Q: The target is a zinc finger CGNR domain-containing protein: MKTNTLDDLALVGDNDALNMINTVVKIDGNLIDRWSSTEQLIYWLNKVAGIIVPDDLHSSSALLEKAKELREITRVLIQQKKEGHSLDIEPLNAFLHKASRWLNLEYDANQSLIVTHHYAKHSPEQVLAPLAEATAKLIAQEDFSLVKHCEHKDCVLWFYDKTKAHKRRWCSMKVCGNRHKVMKFRKKQATL

The starting binder is a nanobody, numbered sequentially along its chain: DVQLVESGGGSVQAGGSLRLSCAASGKTSSIKLMGWFRQAPGKEREGVAAGYRYSDFTYYADSVKGRFTVSLDNAENTVYLQMNSLKPEDTALYYCAASSSYPYSPLDPSKYNYWGQGTQVTVSS

Backbone model:
């Protein structure tokens, strides 16, 4: 496996909640968790989710535990909604209820007024609150016909189809699109 | 309240196969995770395989990966364990278990609320 394959997959969800559940990938039949340590989680939160974790939580096993819990809650909600089942919303609401956030009116670089969102970050759930909110918005507000599972049978990734024709099939053409082409070639060879 | 009933245990020669079943009844809407655990005499109960309901993700102990397959039938509230290529060290009392939460460690027995009575699996050499 090439190391930049995991880097290529970090943003394929085109949505913060989907990028979060895509931190578990399947490669050569094995599930690989990108959140392999609190340090790796903090790196991901910063670089992918835009969340800066306070120093006093950098060694917290509770942060990693709560992040993995939120990820599973999110994955189950997405699958329930996609399959038309009743949604198990109470675990997500437990995260949302611990959030503490406020708005600021600020000037941007062009001296235009903008509204910014700020979150308290005194606990793991508060640090993760922007992701819990992204999950809630995805579930409640987005067109779920555009929330899609990658069509490759050995792939576990999800994406929001932002393409104009809404006919995207793969999490990434570079990865799963190519796996499909190679598999079709091998099937043709095997029937000889 | 949730009740779990296992079936399918028995004796088999090394290299053989068994299929365990576990049916849940009662307040089954509260079940979020189902799994299989085992306990050999004198040893701690250990996680074997587990799956969240309405999720494609399954989790396995390293010692059974590639040999055992867990599957869930959400409509029938039933979890199955297909055990292939059985070894004498797989001999144990196998428990079905269910959790009403989403634990970060789905093979940790302390995270499970409901337990079956167990079914014996004996693998002779």
């Amino acid at each position: 496996m090439k190391t930049n394959t995991l880097d290529d997959l970090a943003l394929v969800g085109d949505n913060d909640a989907l990028n979060m559940i895509n931190t578990v990938v399947k490669i050569d039949g094995n599930l690989i968790d990108r959140w392999s340590s609190t340090e790796q989680l903090i790196y991901w939160l910063n670089k992918v989710a835009g969340i800066i974790v306070p120093d006093d939580l950098h060694s917290s096993s509770a942060l990693l535990e709560k992040a993995k819990e939120l990820r599973e809650i999110t994955r189950v909600l997405i699958q329930q909604k996609k399959e038309g089942h009743s949604l198990d919303i109470e675990p997500l609401n437990a995260f949302l209820h611990k959030a503490s956030r406020w708005l600021n009116l600020e000037y941007d670089a062009n001296q235009s007024l903008i509204v910014t969102h700020h979150y308290a970050k005194h606990s793991p759930e508060q640090v993760l609150a922007p992701l819990a909110e992204a999950t809630a918005k995805l579930i409640a507000q987005e067109d779920f016909s555009l929330v899609k599972h990658c069509e490759h049978k050995d792939c576990v990734l999800w994406f929001y189809d932002k393409t104009k024709a809404h006919k995207r099939r793969w999490c990434s053409m570079k990865v799963c699109g190519n796996r499909h082409k190679v598999m079709k070639f091998r099937k043709k060879q095997a029937t000889l | 309240d949730v009740q779990l009933v296992e079936s399918g245990g028995g004796s088999v020669q090394a290299g053989g196969s068994l299929r365990l079943s576990c049916a849940a009844s009662g307040k089954t809407s509260s079940i979020k995770l189902m799994g299989w655990f085992r306990q050999a005499p004198g040893k701690e109960r250990e996680g074997v395989a587990a799956g969240y309901r309405y999720s494609d993700f399954t989790y396995y102990a390293d010692s059974v990966k590639g040999r055992f397959t867990v599957s869930l039938d959400n409509a029938e509230n039933t979890v199955y364990l297909q055990m292939n290529s059985l070894k004498p060290e797989d001999t144990a009392l196998y428990y079905c278990a269910a959790s009403s939460s989403y634990p970060y460690s789905p093979l940790d027995p302390s995270k499970y609320n409901y337990w079956g009575q167990g079914t014996q699996v004996t693998v002779s050499s």

A: All structures and binding effects here are computed, not measured.

Q: Binder Y52 in CDR2 rests against target E72, while Y104 in CDR3 lies against target E65 and K68 and hydrogen-bonds to E65. If we make Y52F/Y104F, do we lose predicted affinity?

A: No, predicted affinity is about the same, and the starting design remains the baseline. Both rings keep their packing, though the hydrogen bond to E65 goes. Neither hydroxyl seems to contribute much.

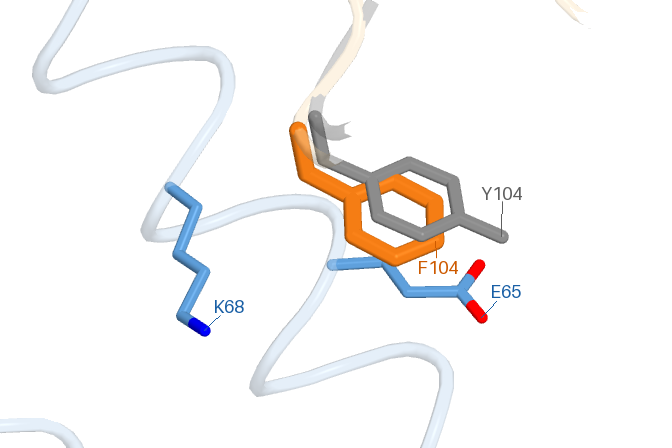
Y104F beside target E65 and K68, with the old side chain gray, the new one orange and target residues blue. In every panel, a dashed line is a polar contact in that particular model; the text goes by what most predictions agree on, which may be fewer bonds.

Q: Binder F57 in CDR2 contacts target V24, R75 and V156, and Y104 meets target E65 and K68. Would F57W/Y104R be expected to raise or lower binding?

A: Lower it, most likely by a lot, so the baseline stays. The variant cannot be placed reliably on the target. Tryptophan may be too large, or arginine may be repelled by K68, but their effects cannot be separated.

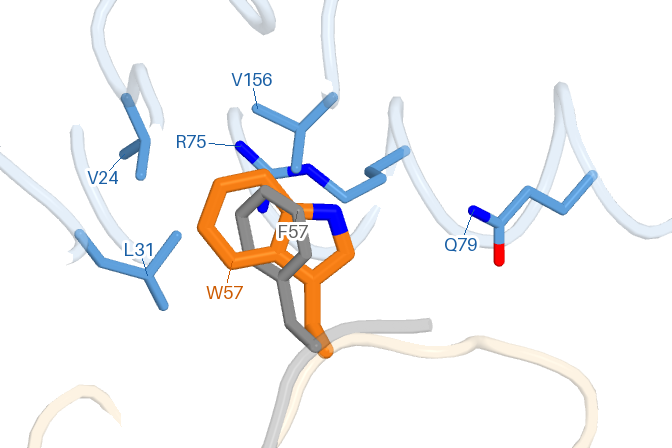
F57W overlaid on the baseline pose, near target V24, L31, R75, Q79 and V156.

Q: Binder Y54 in CDR2 sits against target Q80 and H85. Is Y54T favourable or unfavourable?

A: Strongly unfavourable in the prediction, and it is dropped. No dependable binding pose emerges. A short, branched threonine probably cannot replace the broad ring that spans those two residues.

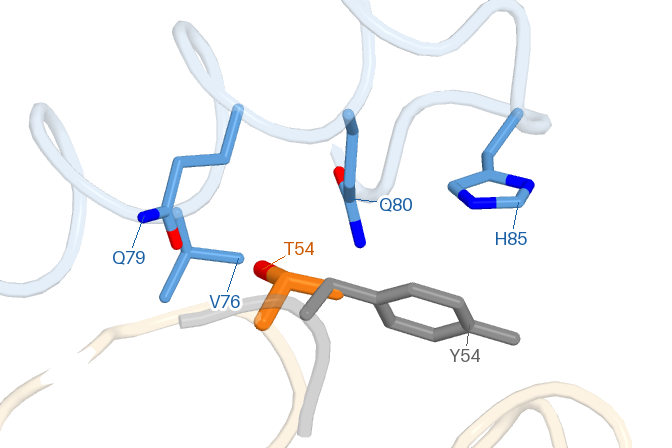
Y54T overlaid on the baseline pose, near target V76, Q79, Q80 and H85.

Q: Binder K32 in CDR1 forms a salt bridge with target D88, and R53 in CDR2 grazes target V76. What happens to binding in the K32R/R53F variant?

A: Predicted binding goes up, and this becomes the baseline. R32 keeps the salt bridge and also lies against target P91, while F53 still only brushes V76. Arginine's longer reach and flat end could explain the gain, although neither substitution is tested alone.

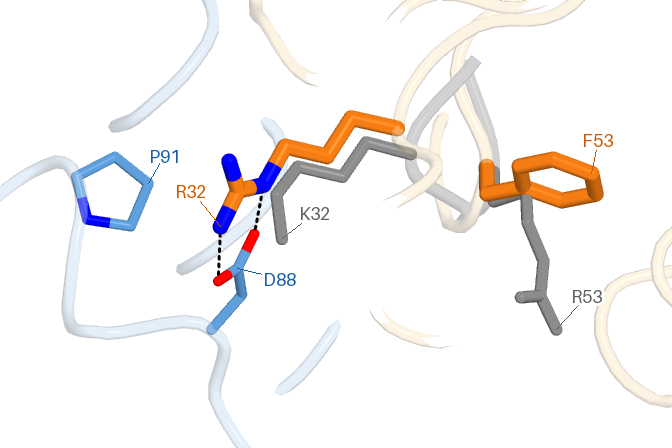
K32R/R53F, with target D88 and P91.

Q: Binder N113 in CDR3 has no consistent contact with the target. Does N113D give a stronger binder, a weaker binder, or no change?

A: No real change is predicted, so N113 stays. Aspartate finds no lasting partner either, and its charge probably lies too far from the target to matter.

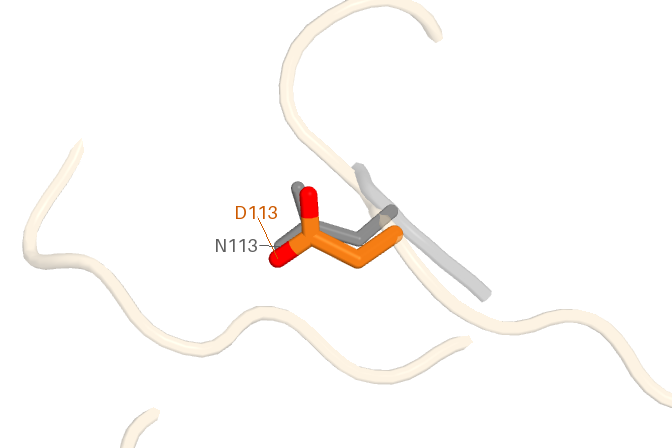
N113D, with no target residue near enough to draw.

Q: In CDR2, binder D56 lightly touches target Q79, and Y59 skims target E72. How does D56T/Y59N change affinity?

A: It is predicted to lower it, and the pair is set aside. Neither new residue holds a contact. Binder F57 also loses its packing with target R75 and V156, as does binder Y102 with target E72. One or both original residues may help position the surrounding interface.

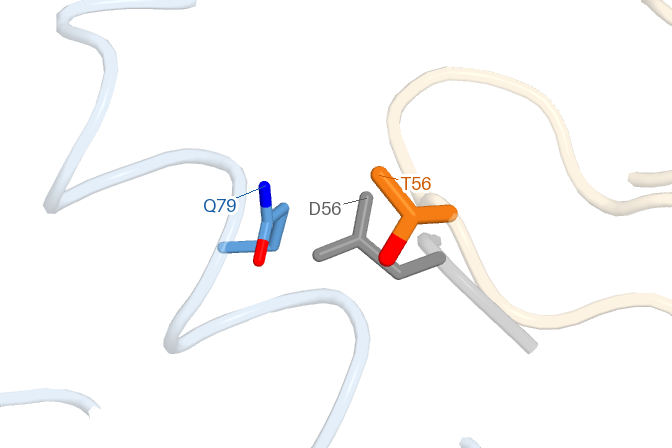
D56T beside target Q79.

Q: Binder Y54 still leans on target Q80 and H85. If we make Y54S, do we lose affinity?

A: Yes, computed affinity falls, so tyrosine stays. Serine touches Q80 but no longer H85, which again suggests that the ring's reach matters. The contacts do not explain why serine costs less than threonine.

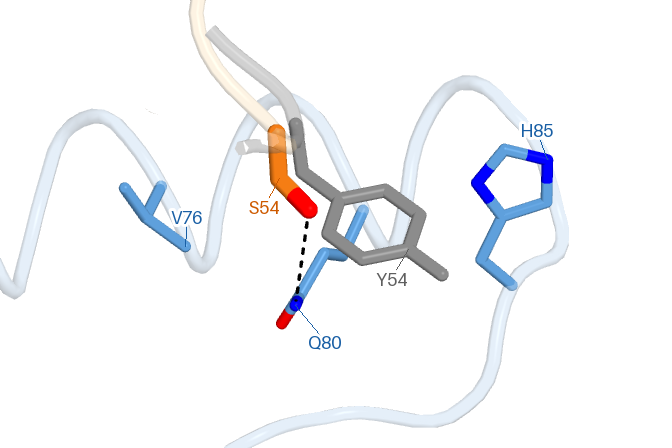
Y54S with target V76, Q80 and H85.

Q: Binder F57 sits among target V24, R75 and V156. Relative to the baseline, would F57V be expected to raise or lower binding?

A: Raise it, most likely, and F57V joins the baseline. Valine keeps the same partners, and hydrogen bonds appear from binder D56 to target H149 and from binder Y59 to target E72. A smaller hydrophobic side chain may cover this patch while letting its CDR2 neighbours settle within bonding distance.

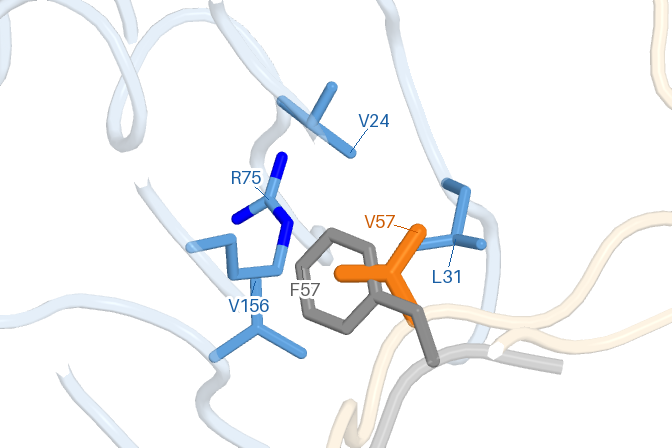
F57V among target V24, L31, R75 and V156.

Q: In this baseline, binder Y104 lies against target E65 and K68 without a hydrogen bond. Is Y104G favourable or unfavourable?

A: Favourable, with a large predicted gain, and it is carried forward. The G104 backbone hydrogen-bonds to target E65, and binder S105 bonds to E65 through both backbone and side chain. Binder Y59 gains packing with target E72, while V57 loses target V24. Removing the ring probably lets the loop approach E65, whose carboxylate is a good partner for backbone NH groups. Glycine's flexibility may also help.

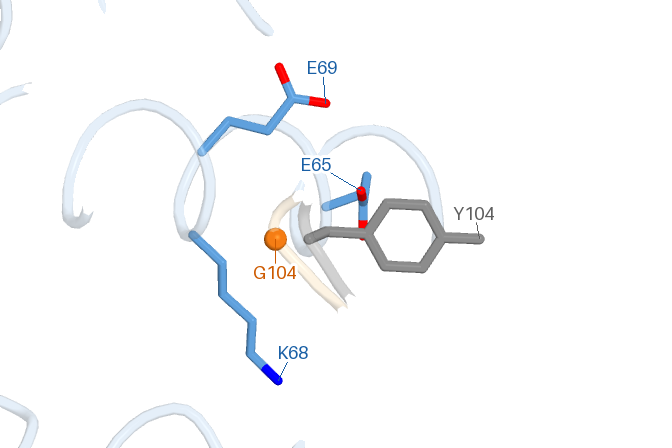
Y104G near target E65, K68 and E69.

Q: Binder Y102 in CDR3 covers target I73, V76 and P91 and hydrogen-bonds to D88, while binder Y54 meets target Q80 and H85. What happens to binding in Y54Q/Y102W?

A: Modelled binding drops steeply, and both tyrosines stay. The pose is too uncertain to assign contacts. Two aromatic contact sites change at once, so either or both could be responsible.

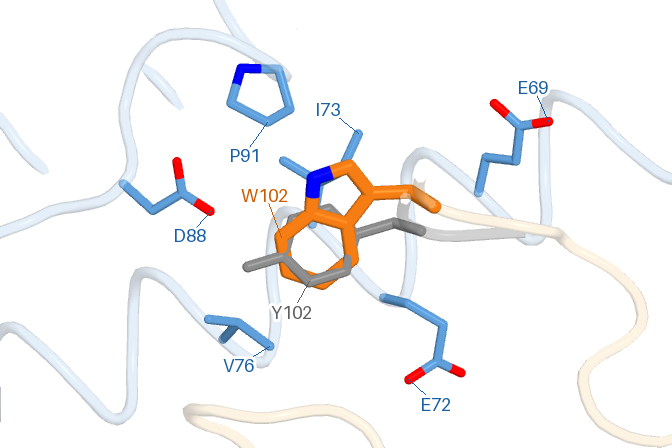
Y102W overlaid on the baseline pose, near target I73, V76, D88 and P91.

Q: Binder R32 pairs with target D88 and rests on P91. Where does R32I belong: stronger, weaker, or unchanged?

A: Much weaker, by prediction, so R32 is kept. No trustworthy arrangement of the complex emerges. Isoleucine is shorter and uncharged, so it cannot form the salt bridge and may leave D88 partly buried without a countercharge.

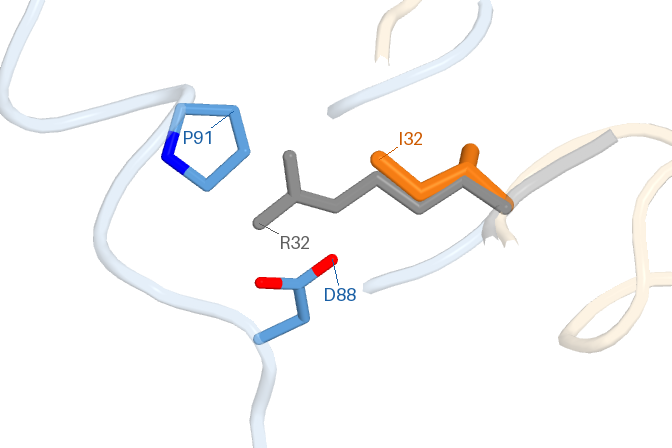
R32I overlaid on the baseline pose, with target D88 and P91.

Q: Binder Y102 has its ring on target I73, V76 and P91 and its hydrogen bond to D88. How does Y102W alone change affinity?

A: It sharply lowers predicted affinity and is rejected. Tryptophan still covers the hydrophobic patch and also reaches target E72, but the bond to D88 is gone. Tyrosine seems to suit this site by combining a ring with a well-placed hydroxyl. This substitution could account for the Y54Q/Y102W result, leaving the effect of Y54Q unknown.

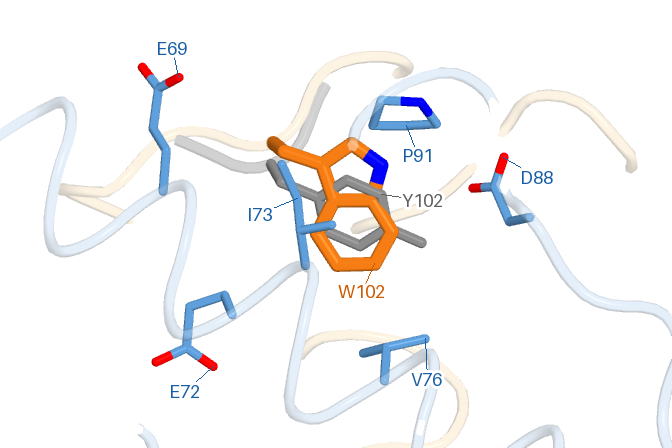
Y102W with target E72, I73, V76, D88 and P91.

Q: Binder G104 and S105 both hydrogen-bond to target E65. If we make G104W/S105N, do we lose affinity?

A: Yes, predicted affinity falls, and the baseline holds. W104 lies against target E65 and K68, but N105 has no stable partner. The hydrogen bonds from both positions disappear, along with a salt bridge from binder K111 to E65 and the packing of binder Y59 against target E72. Binder Y54, D56 and V57 pick up target Q79, V156 and V24, respectively, which apparently does not compensate.

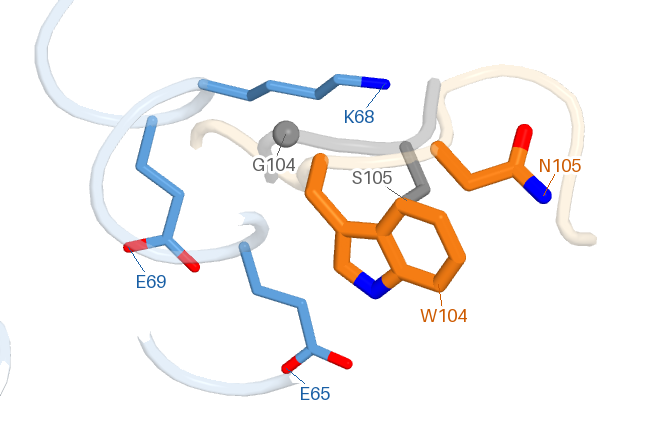
G104W/S105N near target E65, K68 and E69.

Q: Binder S105 holds target E65 through backbone and side chain. Would S105E be expected to raise or lower binding?

A: Neither; predicted binding is about level, and serine stays. Glutamate gives up those bonds and puts a negative charge near E65, but forms a salt bridge with target K68. The gain and losses plausibly cancel.

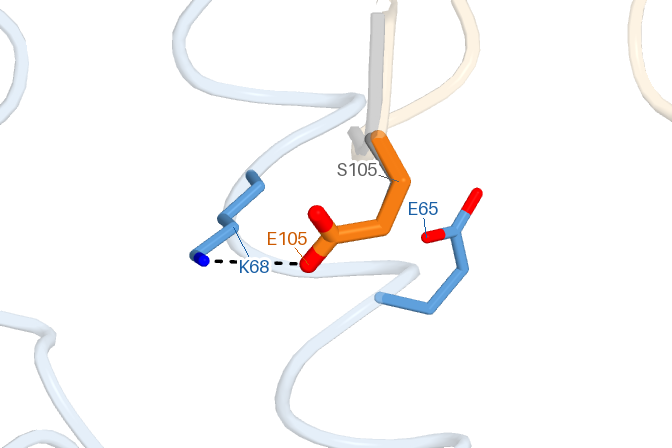
S105E with target E65 and K68.

Q: Binder G104 contacts target E65 through its backbone. Is G104R favourable or unfavourable?

A: Highly unfavourable, as modelled, so glycine remains. The variant has no well-defined pose. Arginine might seem a natural partner for glutamate, but its long side chain probably obstructs the backbone's approach, and target K68 carries a like charge nearby.

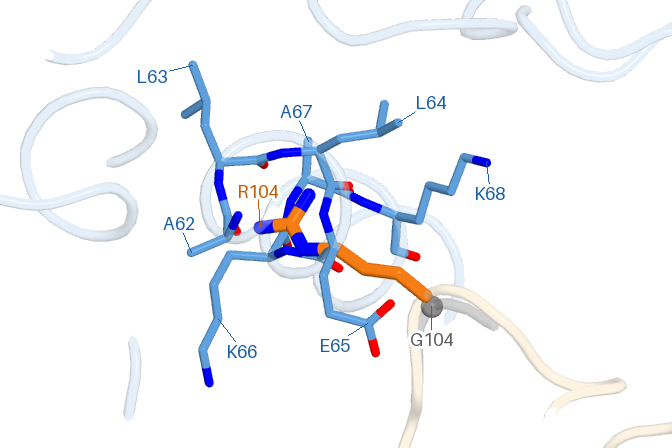
G104R overlaid on the baseline pose, along target A62 to K68.

Q: Binder S100 in CDR3 makes no persistent target contact, while G104 has its backbone bond to target E65. What happens to binding in S100P/G104Y?

A: It is expected to go down a long way, and neither substitution is kept. P100 has no steady partner either. The restored tyrosine lies against target E65 and K68, but positions 104 and 105 lose their hydrogen bonds, and binder Y59 loses its packing with target E72. This looks like a reversal of Y104G; any added cost of proline is unclear.

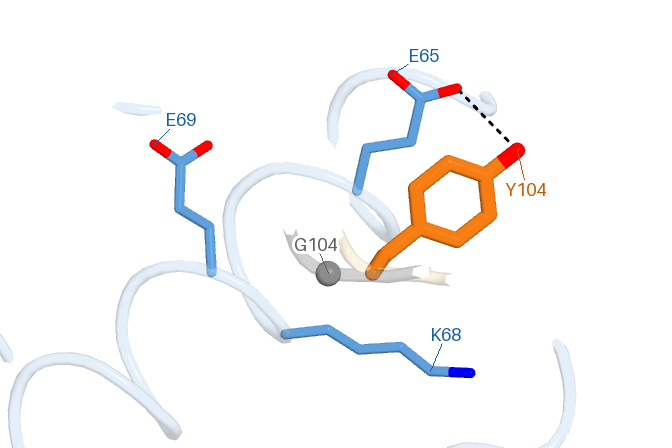
G104Y near target E65, K68 and E69.

Q: Binder R32 forms a salt bridge with target D88 and touches P91, while binder Y102 hydrogen-bonds to D88 and covers target I73, V76 and P91. Does R32S/Y102S sort as stronger, weaker, or unchanged?

A: It is computed to be much weaker, so both residues stay. The prediction does not settle on a convincing complex. Two short serines probably reach neither D88 nor the hydrophobic patch, though their shares of the loss cannot be told apart.

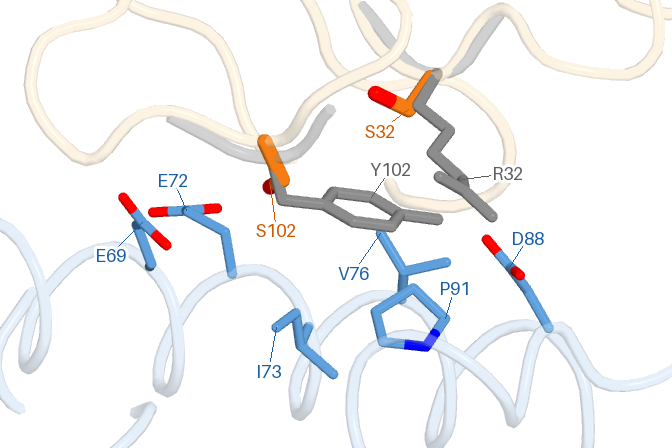
R32S/Y102S overlaid on the baseline pose, near target I73, V76, D88 and P91.

Q: Starting again from binder G104 bonded to target E65, how does G104F change affinity?

A: It greatly lowers it in the prediction, leaving the baseline as it is. Phenylalanine meets target E65 and K68, and binder Y54 gains target Q79. Again, positions 104 and 105 lose their bonds to E65, and binder Y59 its packing with target E72. A ring here probably holds the loop away. Size alone is not the explanation, since the tryptophan-containing variant loses less, for reasons the contacts leave unclear.

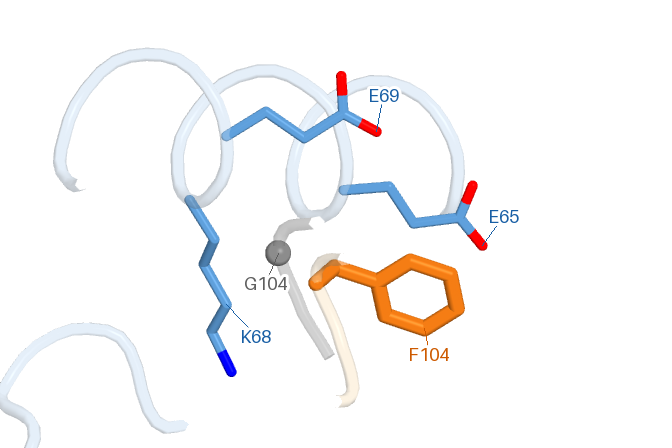
G104F near target E65, K68 and E69.

Q: Which design comes out best?

A: The K32R/R53F/F57V/Y104G variant, which has a confidently modelled interface and is predicted to bind far better than the starting nanobody: DVQLVESGGGSVQAGGSLRLSCAASGKTSSIRLMGWFRQAPGKEREGVAAGYFYSDVTYYADSVKGRFTVSLDNAENTVYLQMNSLKPEDTALYYCAASSSYPGSPLDPSKYNYWGQGTQVTVSS

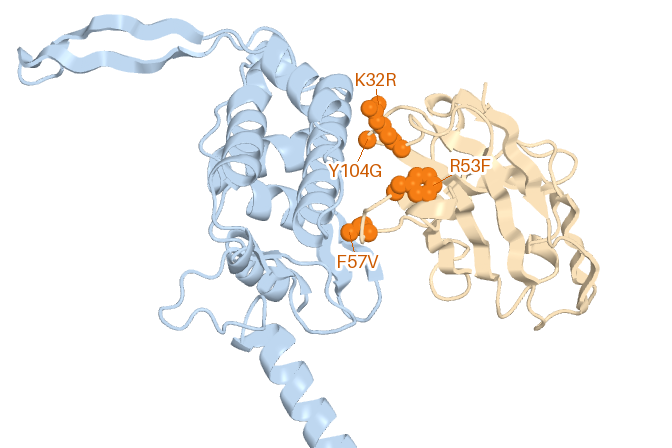
The whole final complex, with the target pale blue, the binder pale orange and the side chains that differ from the start as orange spheres.

Q: What does this target want from a binder?

A: The predictions favour two binder residues converging on target D88: a long, positive side chain at 32 for the salt bridge, and a tyrosine at 102 that adds a hydrogen bond while covering target I73, V76 and P91. Near target E65 they favour glycine at binder position 104, which appears to let the loop backbone and S105 bond to that glutamate, with binder K111 supplying a salt bridge.

In CDR2, they favour tyrosine at 54 against target Q80 and H85, and a compact hydrophobic valine at 57 against target L31, R75 and V156. Binder D56 and Y59 look worth keeping, although they are only changed together. In the final model, D56 hydrogen-bonds to target H149 and W158, and Y59 to target E72 and R75.

The predictions argue against removing the binder's charge at 32, shortening 54 to serine or threonine, putting tryptophan at 102, or placing an aromatic ring or arginine at 104.